Mutations in an antibody Fv modelled against ribosomal protein uL18

The starting design was an antibody Fv set against large ribosomal subunit protein uL18 of Lactobacillus delbrueckii subsp. bulgaricus. All structures were predicted, and every effect on binding was judged from the modelled interface rather than measured.

Target sequence: MISKPDKNKLRLKRHRRVRGKISGTAERPRLSVFRSNTNIYAQLIDDVAGVTLASASTLDKSVSKDATKVEQAQAVGKAIAEAGKAKGITEVVFDRGGYIYHGRVKALADAARENGLEF

Starting design: VH: QVQLVQSGAEVKKPGASVKVSCKASGYTFTEHYLHWVRQAPGQGLEWMGTILPLSGKANYAQKFQGRVSMTRDTSTSTVYMELSSLRYEDTAVYYCARAIQIDDEGYGFIYPGGLYYWGQGTLVTVSS VL: QSVLTQPASVSGSPGQSITISCTGTSSNIGGYHYVSWYQQHPGKAPKLMIYENSKRPSGVSSRFSGSKSGNTASLTISGLQAEDEADYYCFSRDINNQKVFGGGTKLTVL

Predicted complex (target, then binder):
């Protein structure tokens, strides 16, 4: 038997299990995070209406590629919070996508909070 | 164990200001919103605003906008609420409170869960 | 007067069930807004009884339950006991990120 599980498969299983319990709404959108090796992505989602209200990522030209990965995540967190505020969004449910709450994911979340999203 | 310990009772004249403190312990101070709630004698609870110590940014109840200021000192893990231009109607017990932060099943979701931790209250009396 | 309407008082006898209502609008109670409930004994700080409409924090008796239908949230207390005599407040966030308590309900246990 294989002794070493696929970390991405385990993350998706965890995320799917808990995703069934919590949904984003117009009143409290879901701040969803996806992390690749080189990039981090954030979305504000109204799951009831089935729409993405705002998005930001390290692919945005305003995010410096010379910054550290943590600093890039902070820039994405600031950007998604500013985009949300422009649409009147203040409180969210933070969906860390089954990732552990530290490193780049926590940096994004802290920056989003610092820039006006409540969670 | 989380504790919120508030400053002692105050007596003020109309037109003055009052600054109530709330010292937090037992958790990572910067990572949790603190709220201020007051209660006039014989009356209900009234939300005044919230502050995130990480940023020091606050969101105030519209009724108090322009008269209330919420600040913090991260070196002492203390939040302050200052209410200016005091009136007789501002006589109340002022509470600080912290929400329980829900990390649903430890893997997915983070959101506020309600005001679980409360300070002991600070009586502010406004009289001539 | 609060925009969240609670009855001023309710009463019940030991062992009975009672329900305290909290009525607002679609902008503060209805839809996907989240309601919490607080108990307050005289001279004490409030105690969180229910959050997210129906969830109980640790240390709260299963005799307390919360629900929401339309623009009305409800706190139900079963098996009334003398110590349940207190003031009860609902609490919610509106669409303008203003948090608001209901006007409060005095529960008397006869």
């Amino acid at each position: 038997m294989i002794s070493k599980p696929d970390k991405n498969k385990l993350r998706l299983k965890r995320h799917r299990r808990v995703r069934g319990k919590i949904s984003g709404t117009a009143e409290r959108p879901r701040l969803s995070v996806f992390r690749s090796n080189t990039n981090i992505y954030a979305q504000l989602i109204d799951d009831v209406a089935g729409v993405t209200l705002a998005s930001a990522s390290t692919l945005d030209k305003s995010v410096s590629k010379d910054a550290t990965k943590v600093e890039q995540a902070q820039a994405v967190g600031k950007a998604i919070a500013e985009a949300g505020k422009a649409k009147g969004i203040t409180e969210v449910v933070f969906d860390r996508g089954g990732y552990i709450y530290h490193g780049r994911v926590k940096a994004l979340a802290d920056a989003a909070r610092e820039n006006g999203l409540e969670f | 164990q989380v504790q919120l310990v508030q400053s002692g009772a105050e007596v003020k004249k109309p037109g003055a200001s009052v600054k109530v403190s709330c010292k937090a312990s037992g958790y990572t101070f910067t990572e949790h919103y603190l709220h201020w709630v007051r209660q006039a004698p014989g009356q209900g609870l009234e939300w005044m605003g919230t502050i995130l110590p990480l940023s020091g940014k606050a969101n105030y109840a519209q009724k108090f906008q322009g008269r209330v200021s919420m600040t913090r000192d991260t070196s002492t893990s203390t939040v302050y609420m200052e209410l200016s231009s005091l009136r007789y109607e501002d006589t109340a017990v002022y509470y600080c409170a912290r929400a329980i932060q829900i990390d649903d099943e430890g893997y997915g979701f983070i959101y506020p869960g309600g005001l679980y931790y409360w300070g002991q209250g600070t009586l502010v009396t406004v009289s001539s | 007067q609060s925009v969240l309407t609670q009855p001023a008082s309710v009463s019940g006898s030991p062992g009975q069930s009672i329900t305290i209502s909290c009525t607002g609008t679609s902008s503060n109670i209805g839809g996907y807004h989240y309601v919490s409930w607080y108990q307050q004994h005289p001279g004490k700080a409030p105690k969180l009884m229910i959050y997210e409409n129906s969830k109980r924090p640790s240390g709260v008796s299963s005799r307390f339950s919360g629900s929401k239908s339309g623009n009305t949230a409800s706190l139900t207390i079963s098996g009334l006991q003398a110590e349940d005599e207190a003031d009860y407040y609902c609490f919610s966030r509106d669409i303008n990120n203003q948090k608001v308590f209901g006007g409060g309900t005095k529960l008397t246990v006869l």

Numbering is sequential along each chain, and residues without a heavy-chain or light-chain label belong to the target. CDR-H3 lay along the target strand spanning Val93 to Asp95, making backbone hydrogen bonds to Phe94 and Arg96. CDR-H1 and CDR-H2 met the helix bearing Lys106, Arg113 and Glu114, while the light chain faced Glu27, Arg28, Glu91 and Glu118. Each variant was built on, and compared with, the best design so far, termed the parent.

Heavy-chain F109G removed a CDR-H3 ring that packed against Val18, Arg19, Ile22, Arg30, Val93 and Asp95. The predicted outcome was a large loss of binding. No reliable pose emerged, probably because glycine left this broad patch uncovered and loosened the loop.

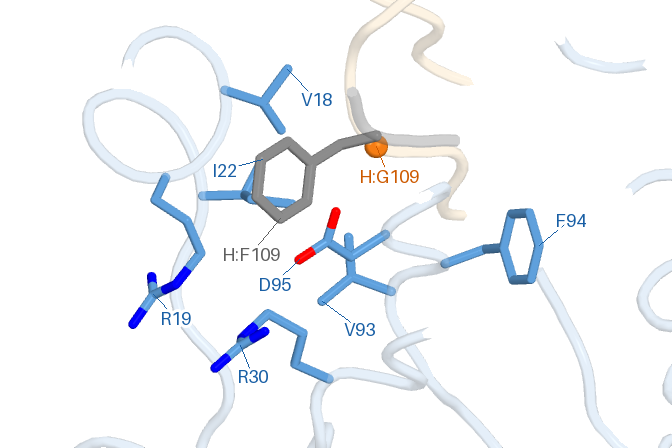
Heavy-chain F109G near Val18, Ile22 and Val93, with the old side chain gray, the new one orange and target residues blue. Only one of the repeated predictions is pictured each time, with dashes for its possible hydrogen bonds; the text goes by what most predictions agree on, which may be fewer bonds.

Heavy-chain G108Y added a ring where glycine had made a backbone hydrogen bond to Arg96. According to the prediction, the variant bound about as well as the parent, which was retained. The tyrosine kept that bond, hydrogen-bonded to Arg14 and packed against Arg14, His15, Val18 and Gly98, yet these additions brought no evident benefit.

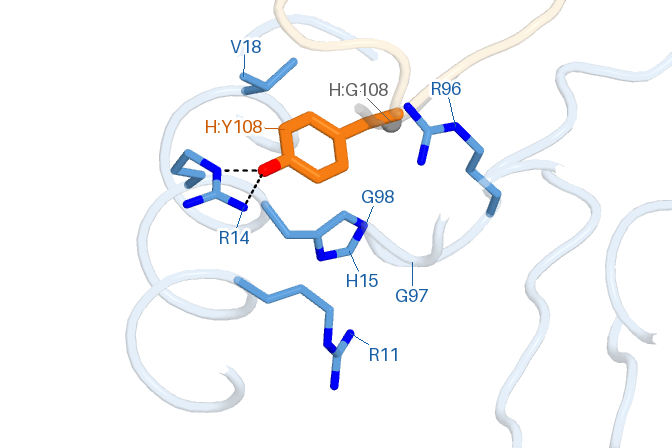
Heavy-chain G108Y with Arg14, His15, Val18 and Arg96.

Heavy-chain Y33F/Y107F/P112M was combined with light-chain Y34L. In the heavy chain, Tyr33 had hydrogen-bonded to the target's Leu117 backbone and contacted its Glu118, Tyr107 had engaged target Arg14 and Arg96, and Pro112 had rested on target Phe119. Light-chain Tyr34 had packed and hydrogen-bonded against Arg28. Predicted recognition improved, and this variant became the parent.

The tyrosines' hydrogen bonds disappeared, but heavy-chain Phe33 still lay against Glu118 and light-chain Leu34 against Arg28. Heavy-chain Phe107 only grazed Arg17, while heavy-chain Met112 reached both Glu118 and Phe119. Nonpolar packing may have suited this surface, although no single mutation could be credited.

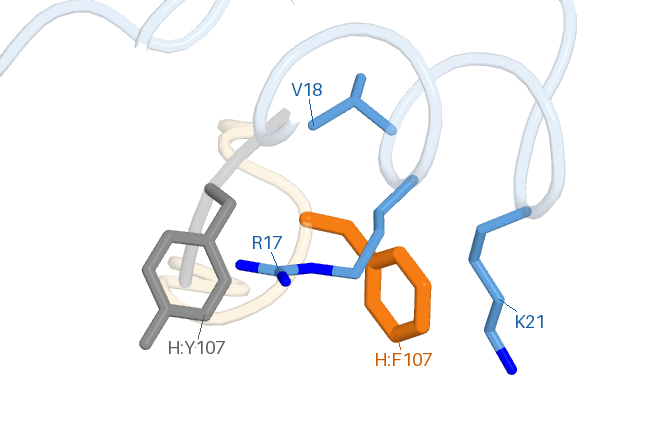
Heavy-chain Y107F near Arg17, Val18 and Lys21, with the old binder superposed on the new pose.

Heavy-chain G106M replaced a glycine that by then had no stable target contact. Computationally, the variant bound more favorably than the parent and was carried forward. The methionine merely brushed His15, and heavy-chain Phe109 shifted from Ile22 to Ser23. So little new contact did not explain the gain, though the loop may have settled differently.

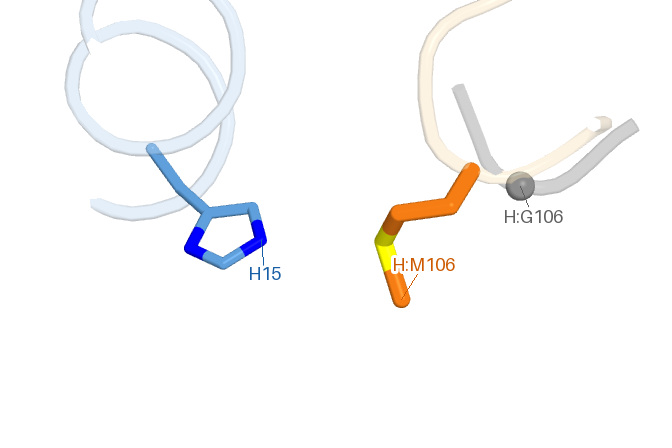
Heavy-chain G106M beside His15.

Light-chain R93A truncated a CDR-L3 arginine that formed a salt bridge with Glu91 and a hydrogen bond to the Glu27 backbone. The predicted result was much poorer binding. The complex could not be modelled with confidence, suggesting that this long, positive side chain helped anchor the light chain.

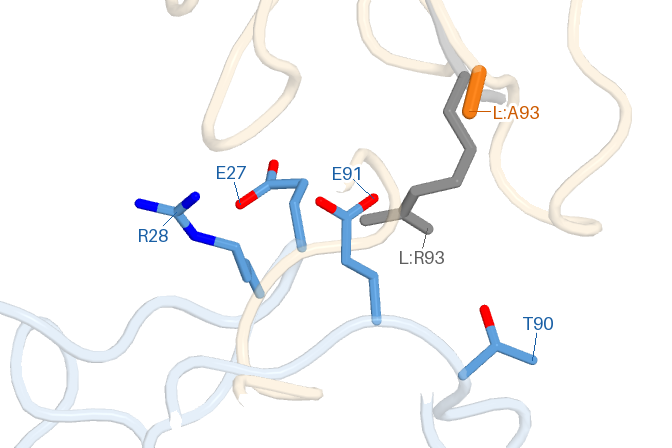
Light-chain R93A near Glu27 and Glu91, with the variant superposed on the parent's pose.

Heavy-chain E31G/F33L/D104Y/F107L altered, respectively, a salt bridge to Lys106, packing on Glu118, a faint contact with Arg96, and faint contacts with His15, Arg19 and Asp95. The combination was a large predicted loss for binding. It gave no dependable pose, and although removing the salt bridge may have contributed, the effects could not be separated.

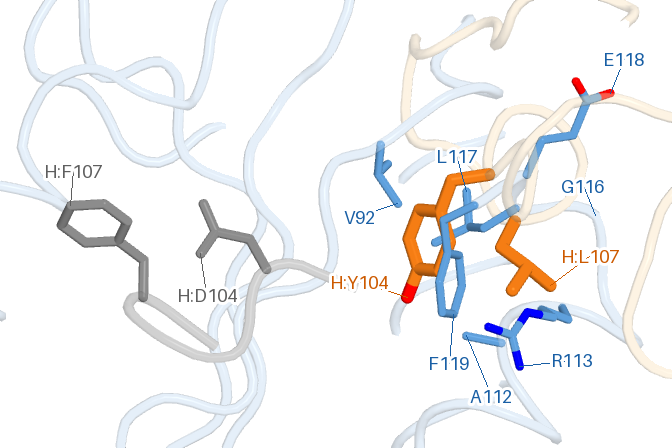
Heavy-chain F107L and D104Y with Arg113, Glu118 and Phe119, the variant superposed on the parent's pose.

Heavy-chain Y111W enlarged a ring that lay against Arg28 and Val93. The computed outcome was a large loss of binding. Tryptophan touched the same residues, while heavy-chain Phe109 moved from Ser23 back to Ile22. The contacts offered little explanation, though the bulkier indole may have fitted less well.

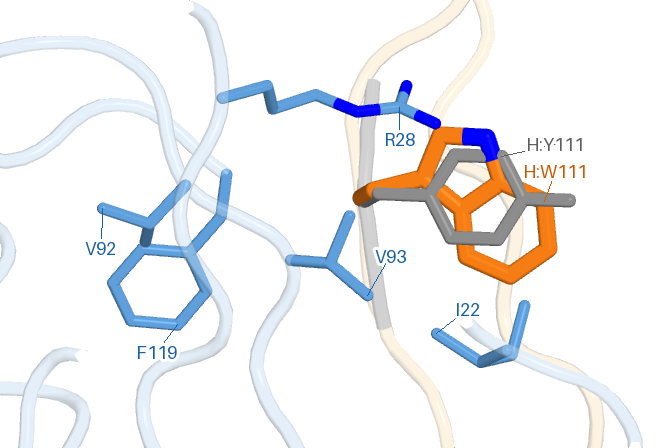
Heavy-chain Y111W with Ile22, Arg28 and Val93.

Heavy-chain E31Y replaced the CDR-H1 glutamate that paired with Lys106 but also sat near the like-charged Asp110. The variant was predicted to bind far worse than the parent, and its placement was uncertain. Both variants lacking this glutamate fared badly, suggesting that its attraction to Lys106 outweighed any repulsion.

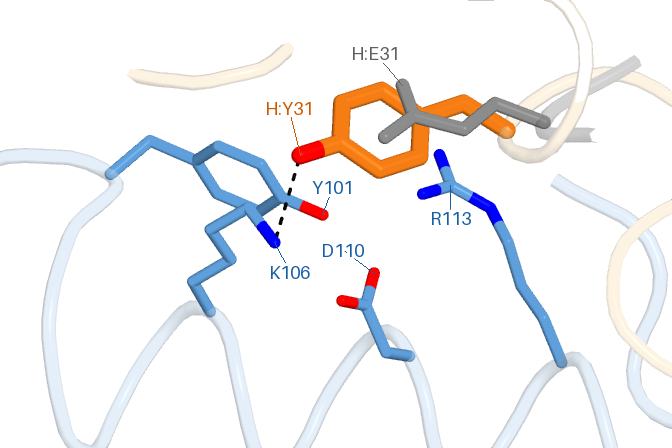
Heavy-chain E31Y near Lys106, Asp110 and Arg113.

Light-chain K99Q neutralized a CDR-L3 lysine that formed a salt bridge with Glu118. Modelled recognition was far poorer than in the parent, with no trustworthy pose. Glutamine can still hydrogen-bond, so the missing positive charge was the likely cause.

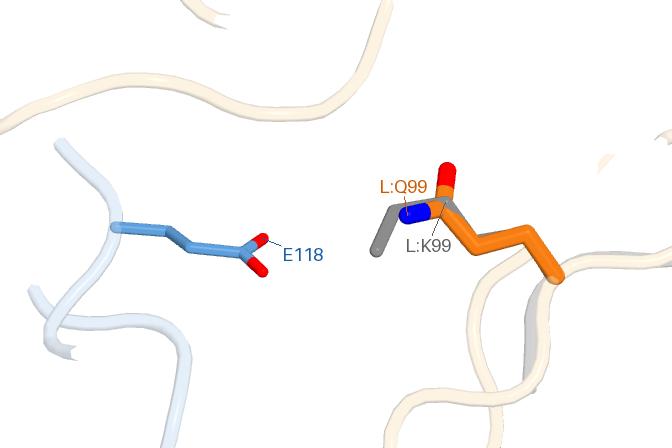
Light-chain K99Q opposite Glu118, with the variant superposed on the parent's pose.

Heavy-chain F107R exchanged a ring that only skimmed His15, Arg19 and Asp95. Computationally, the variant compared favorably with the parent and replaced it. The arginine packed against Lys21, heavy-chain Phe109 gained contact with Arg30, and heavy-chain Glu31 no longer sat close to Asp110. Since arginine and lysine are both positive, the benefit presumably came from packing or loop adjustment rather than charge pairing.

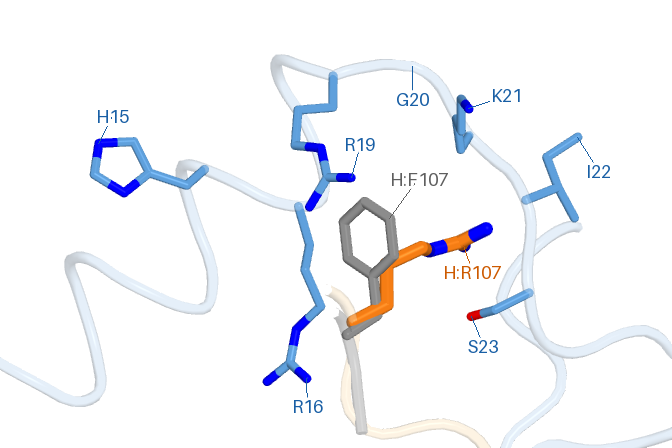
Heavy-chain F107R with Arg19, Lys21 and Ser23.

Light-chain Y32V shortened a CDR-L1 side chain that rested on Thr25 and Val48. The net prediction was poorer binding. Valine touched Thr25 and Glu27 but not Val48, and heavy-chain Tyr111 lost its packing on Arg28. The ring's longer reach probably helped seat this edge of the interface.

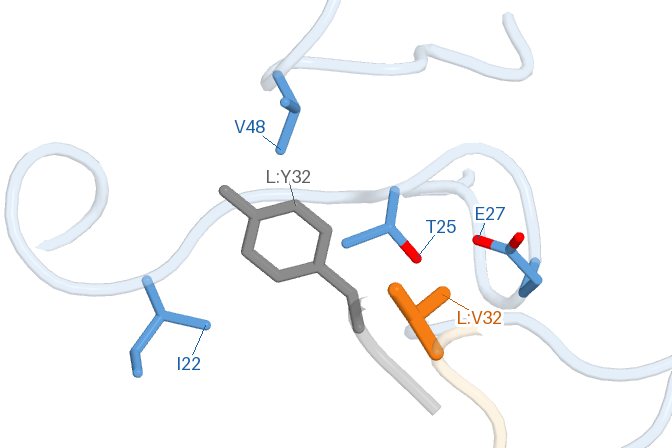
Light-chain Y32V with Thr25, Glu27 and Val48.

Heavy-chain F33R/G108D was combined with light-chain H33K/N97H. In that order, the old residues had packed on Glu118, bonded to the Arg96 backbone, packed on Glu27, and hydrogen-bonded to Thr90 and Glu118. The set was a predicted loss for binding.

New salt bridges joined heavy-chain Arg33 to Glu118, heavy-chain Asp108 to Arg96 and light-chain Lys33 to Glu27. However, light-chain His97 only grazed Gly88, light-chain Lys99 lost its bridge to Glu118, and CDR-H2 lost packing on Arg113 and Glu114. The new charge pairs apparently did not compensate, though no one mutation could be blamed.

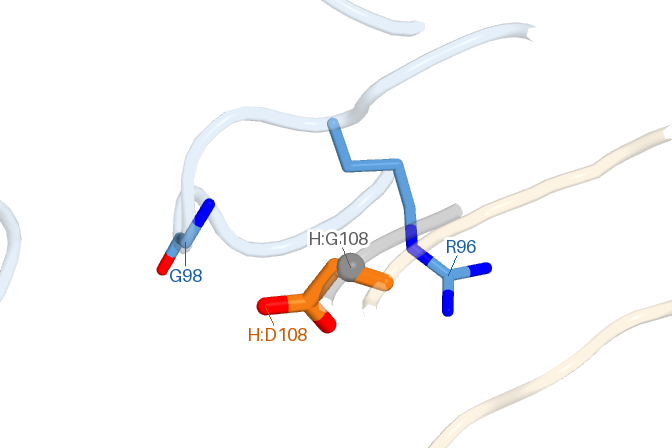
Heavy-chain G108D with Arg96 and Gly98.

Heavy-chain S55L/K57D/D103S/R107P changed, respectively, packing on Glu114, marginal contacts with Glu114 and Asn115, a salt bridge to Arg96, and packing on Lys21. The predicted outcome was a large loss of binding, without a credible pose. The removed salt bridge, an acid placed near Glu114 and a proline constraining CDR-H3 were all possible causes.

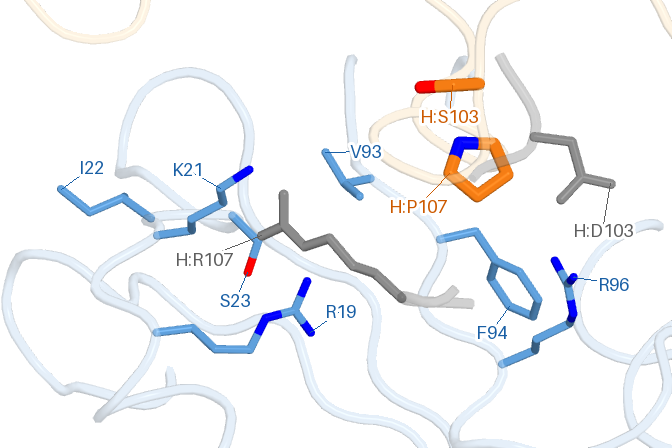
Heavy-chain R107P and D103S near Lys21 and Arg96, with the variant superposed on the parent's pose.

Heavy-chain M112G removed the side chain lying across Glu118 and Phe119. According to the prediction, the variant bound far worse than the parent. Glycine made only glancing contact with Arg28 and Phe119. Proline and methionine had both packed on Phe119, so nonpolar cover there appeared important.

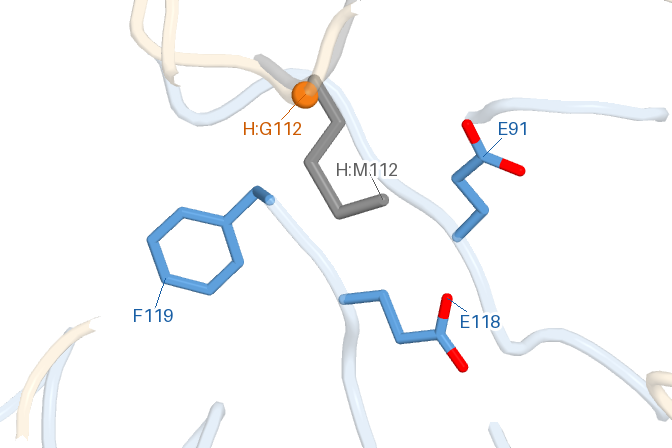
Heavy-chain M112G near Glu91, Glu118 and Phe119.

Heavy-chain L52I altered the branching of a CDR-H2 residue that packed against Arg113. Predicted recognition was about equal to that of the parent, which was kept. Isoleucine leaned on Glu114 instead, heavy-chain Phe33 gained contact with Gly116, and heavy-chain Glu31 again approached Asp110. These shifts may have roughly cancelled.

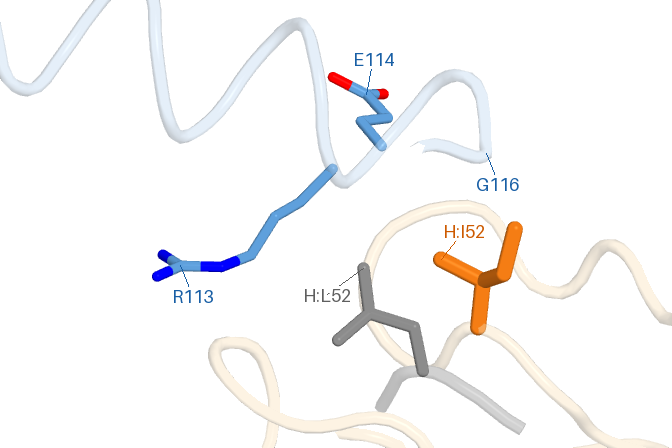
Heavy-chain L52I with Arg113, Glu114 and Gly116.

Heavy-chain L54Y put a ring in place of a leucine resting on Asp110 and Glu114. Computationally, the variant bound less favorably than the parent. Tyrosine retained only the Glu114 contact, suggesting that leucine fitted this helix face better.

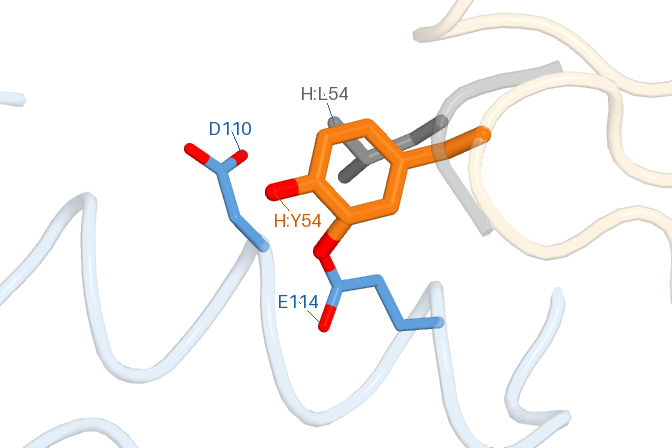
Heavy-chain L54Y with Asp110 and Glu114.

The best design overall carried heavy-chain Y33F/G106M/Y107R/P112M and light-chain Y34L. It had a confidently modelled interface and was predicted to bind far better than the starting design.

Final design: VH: QVQLVQSGAEVKKPGASVKVSCKASGYTFTEHFLHWVRQAPGQGLEWMGTILPLSGKANYAQKFQGRVSMTRDTSTSTVYMELSSLRYEDTAVYYCARAIQIDDEMRGFIYMGGLYYWGQGTLVTVSS VL: QSVLTQPASVSGSPGQSITISCTGTSSNIGGYHLVSWYQQHPGKAPKLMIYENSKRPSGVSSRFSGSKSGNTASLTISGLQAEDEADYYCFSRDINNQKVFGGGTKLTVL

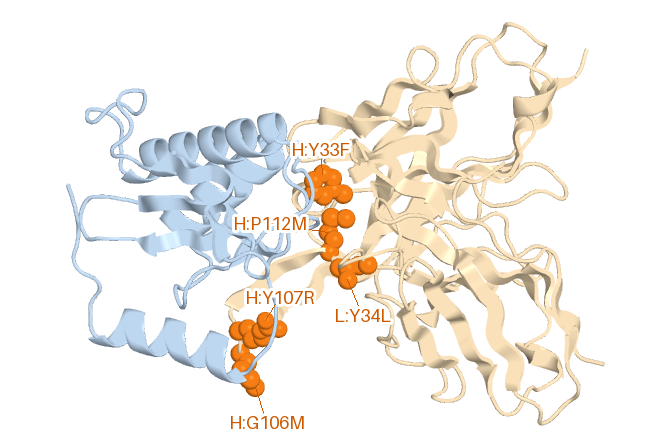
The final complex, with the target pale blue, the binder pale orange and side chains that differ from the start as orange spheres.

The predictions favored a CDR-H3 that paired its backbone with Phe94 and Arg96 and covered the adjoining surface with well-fitted side chains. These were heavy-chain Phe109 and Tyr111 around Val93, and heavy-chain Ile110 and Met112 on Phe119. Methionine at heavy-chain position 106 and arginine at 107 were also preferred, despite sparse contacts. At the edges, light-chain Tyr32 suited Thr25 and Val48, heavy-chain Leu54 suited Asp110 and Glu114, and heavy-chain position 52 accepted leucine or isoleucine.

The models also favored positive side chains at light-chain positions 93 and 99, facing Glu91 and Glu118. Glutamate at heavy-chain position 31 appeared worth keeping, although its bridge to Lys106 was not among the final contacts. The changes to avoid, by prediction, were shrinking the packing residues, neutralizing these charges, and enlarging heavy-chain Tyr111 or Leu54. Extra contacts or salt bridges did not by themselves improve predicted binding.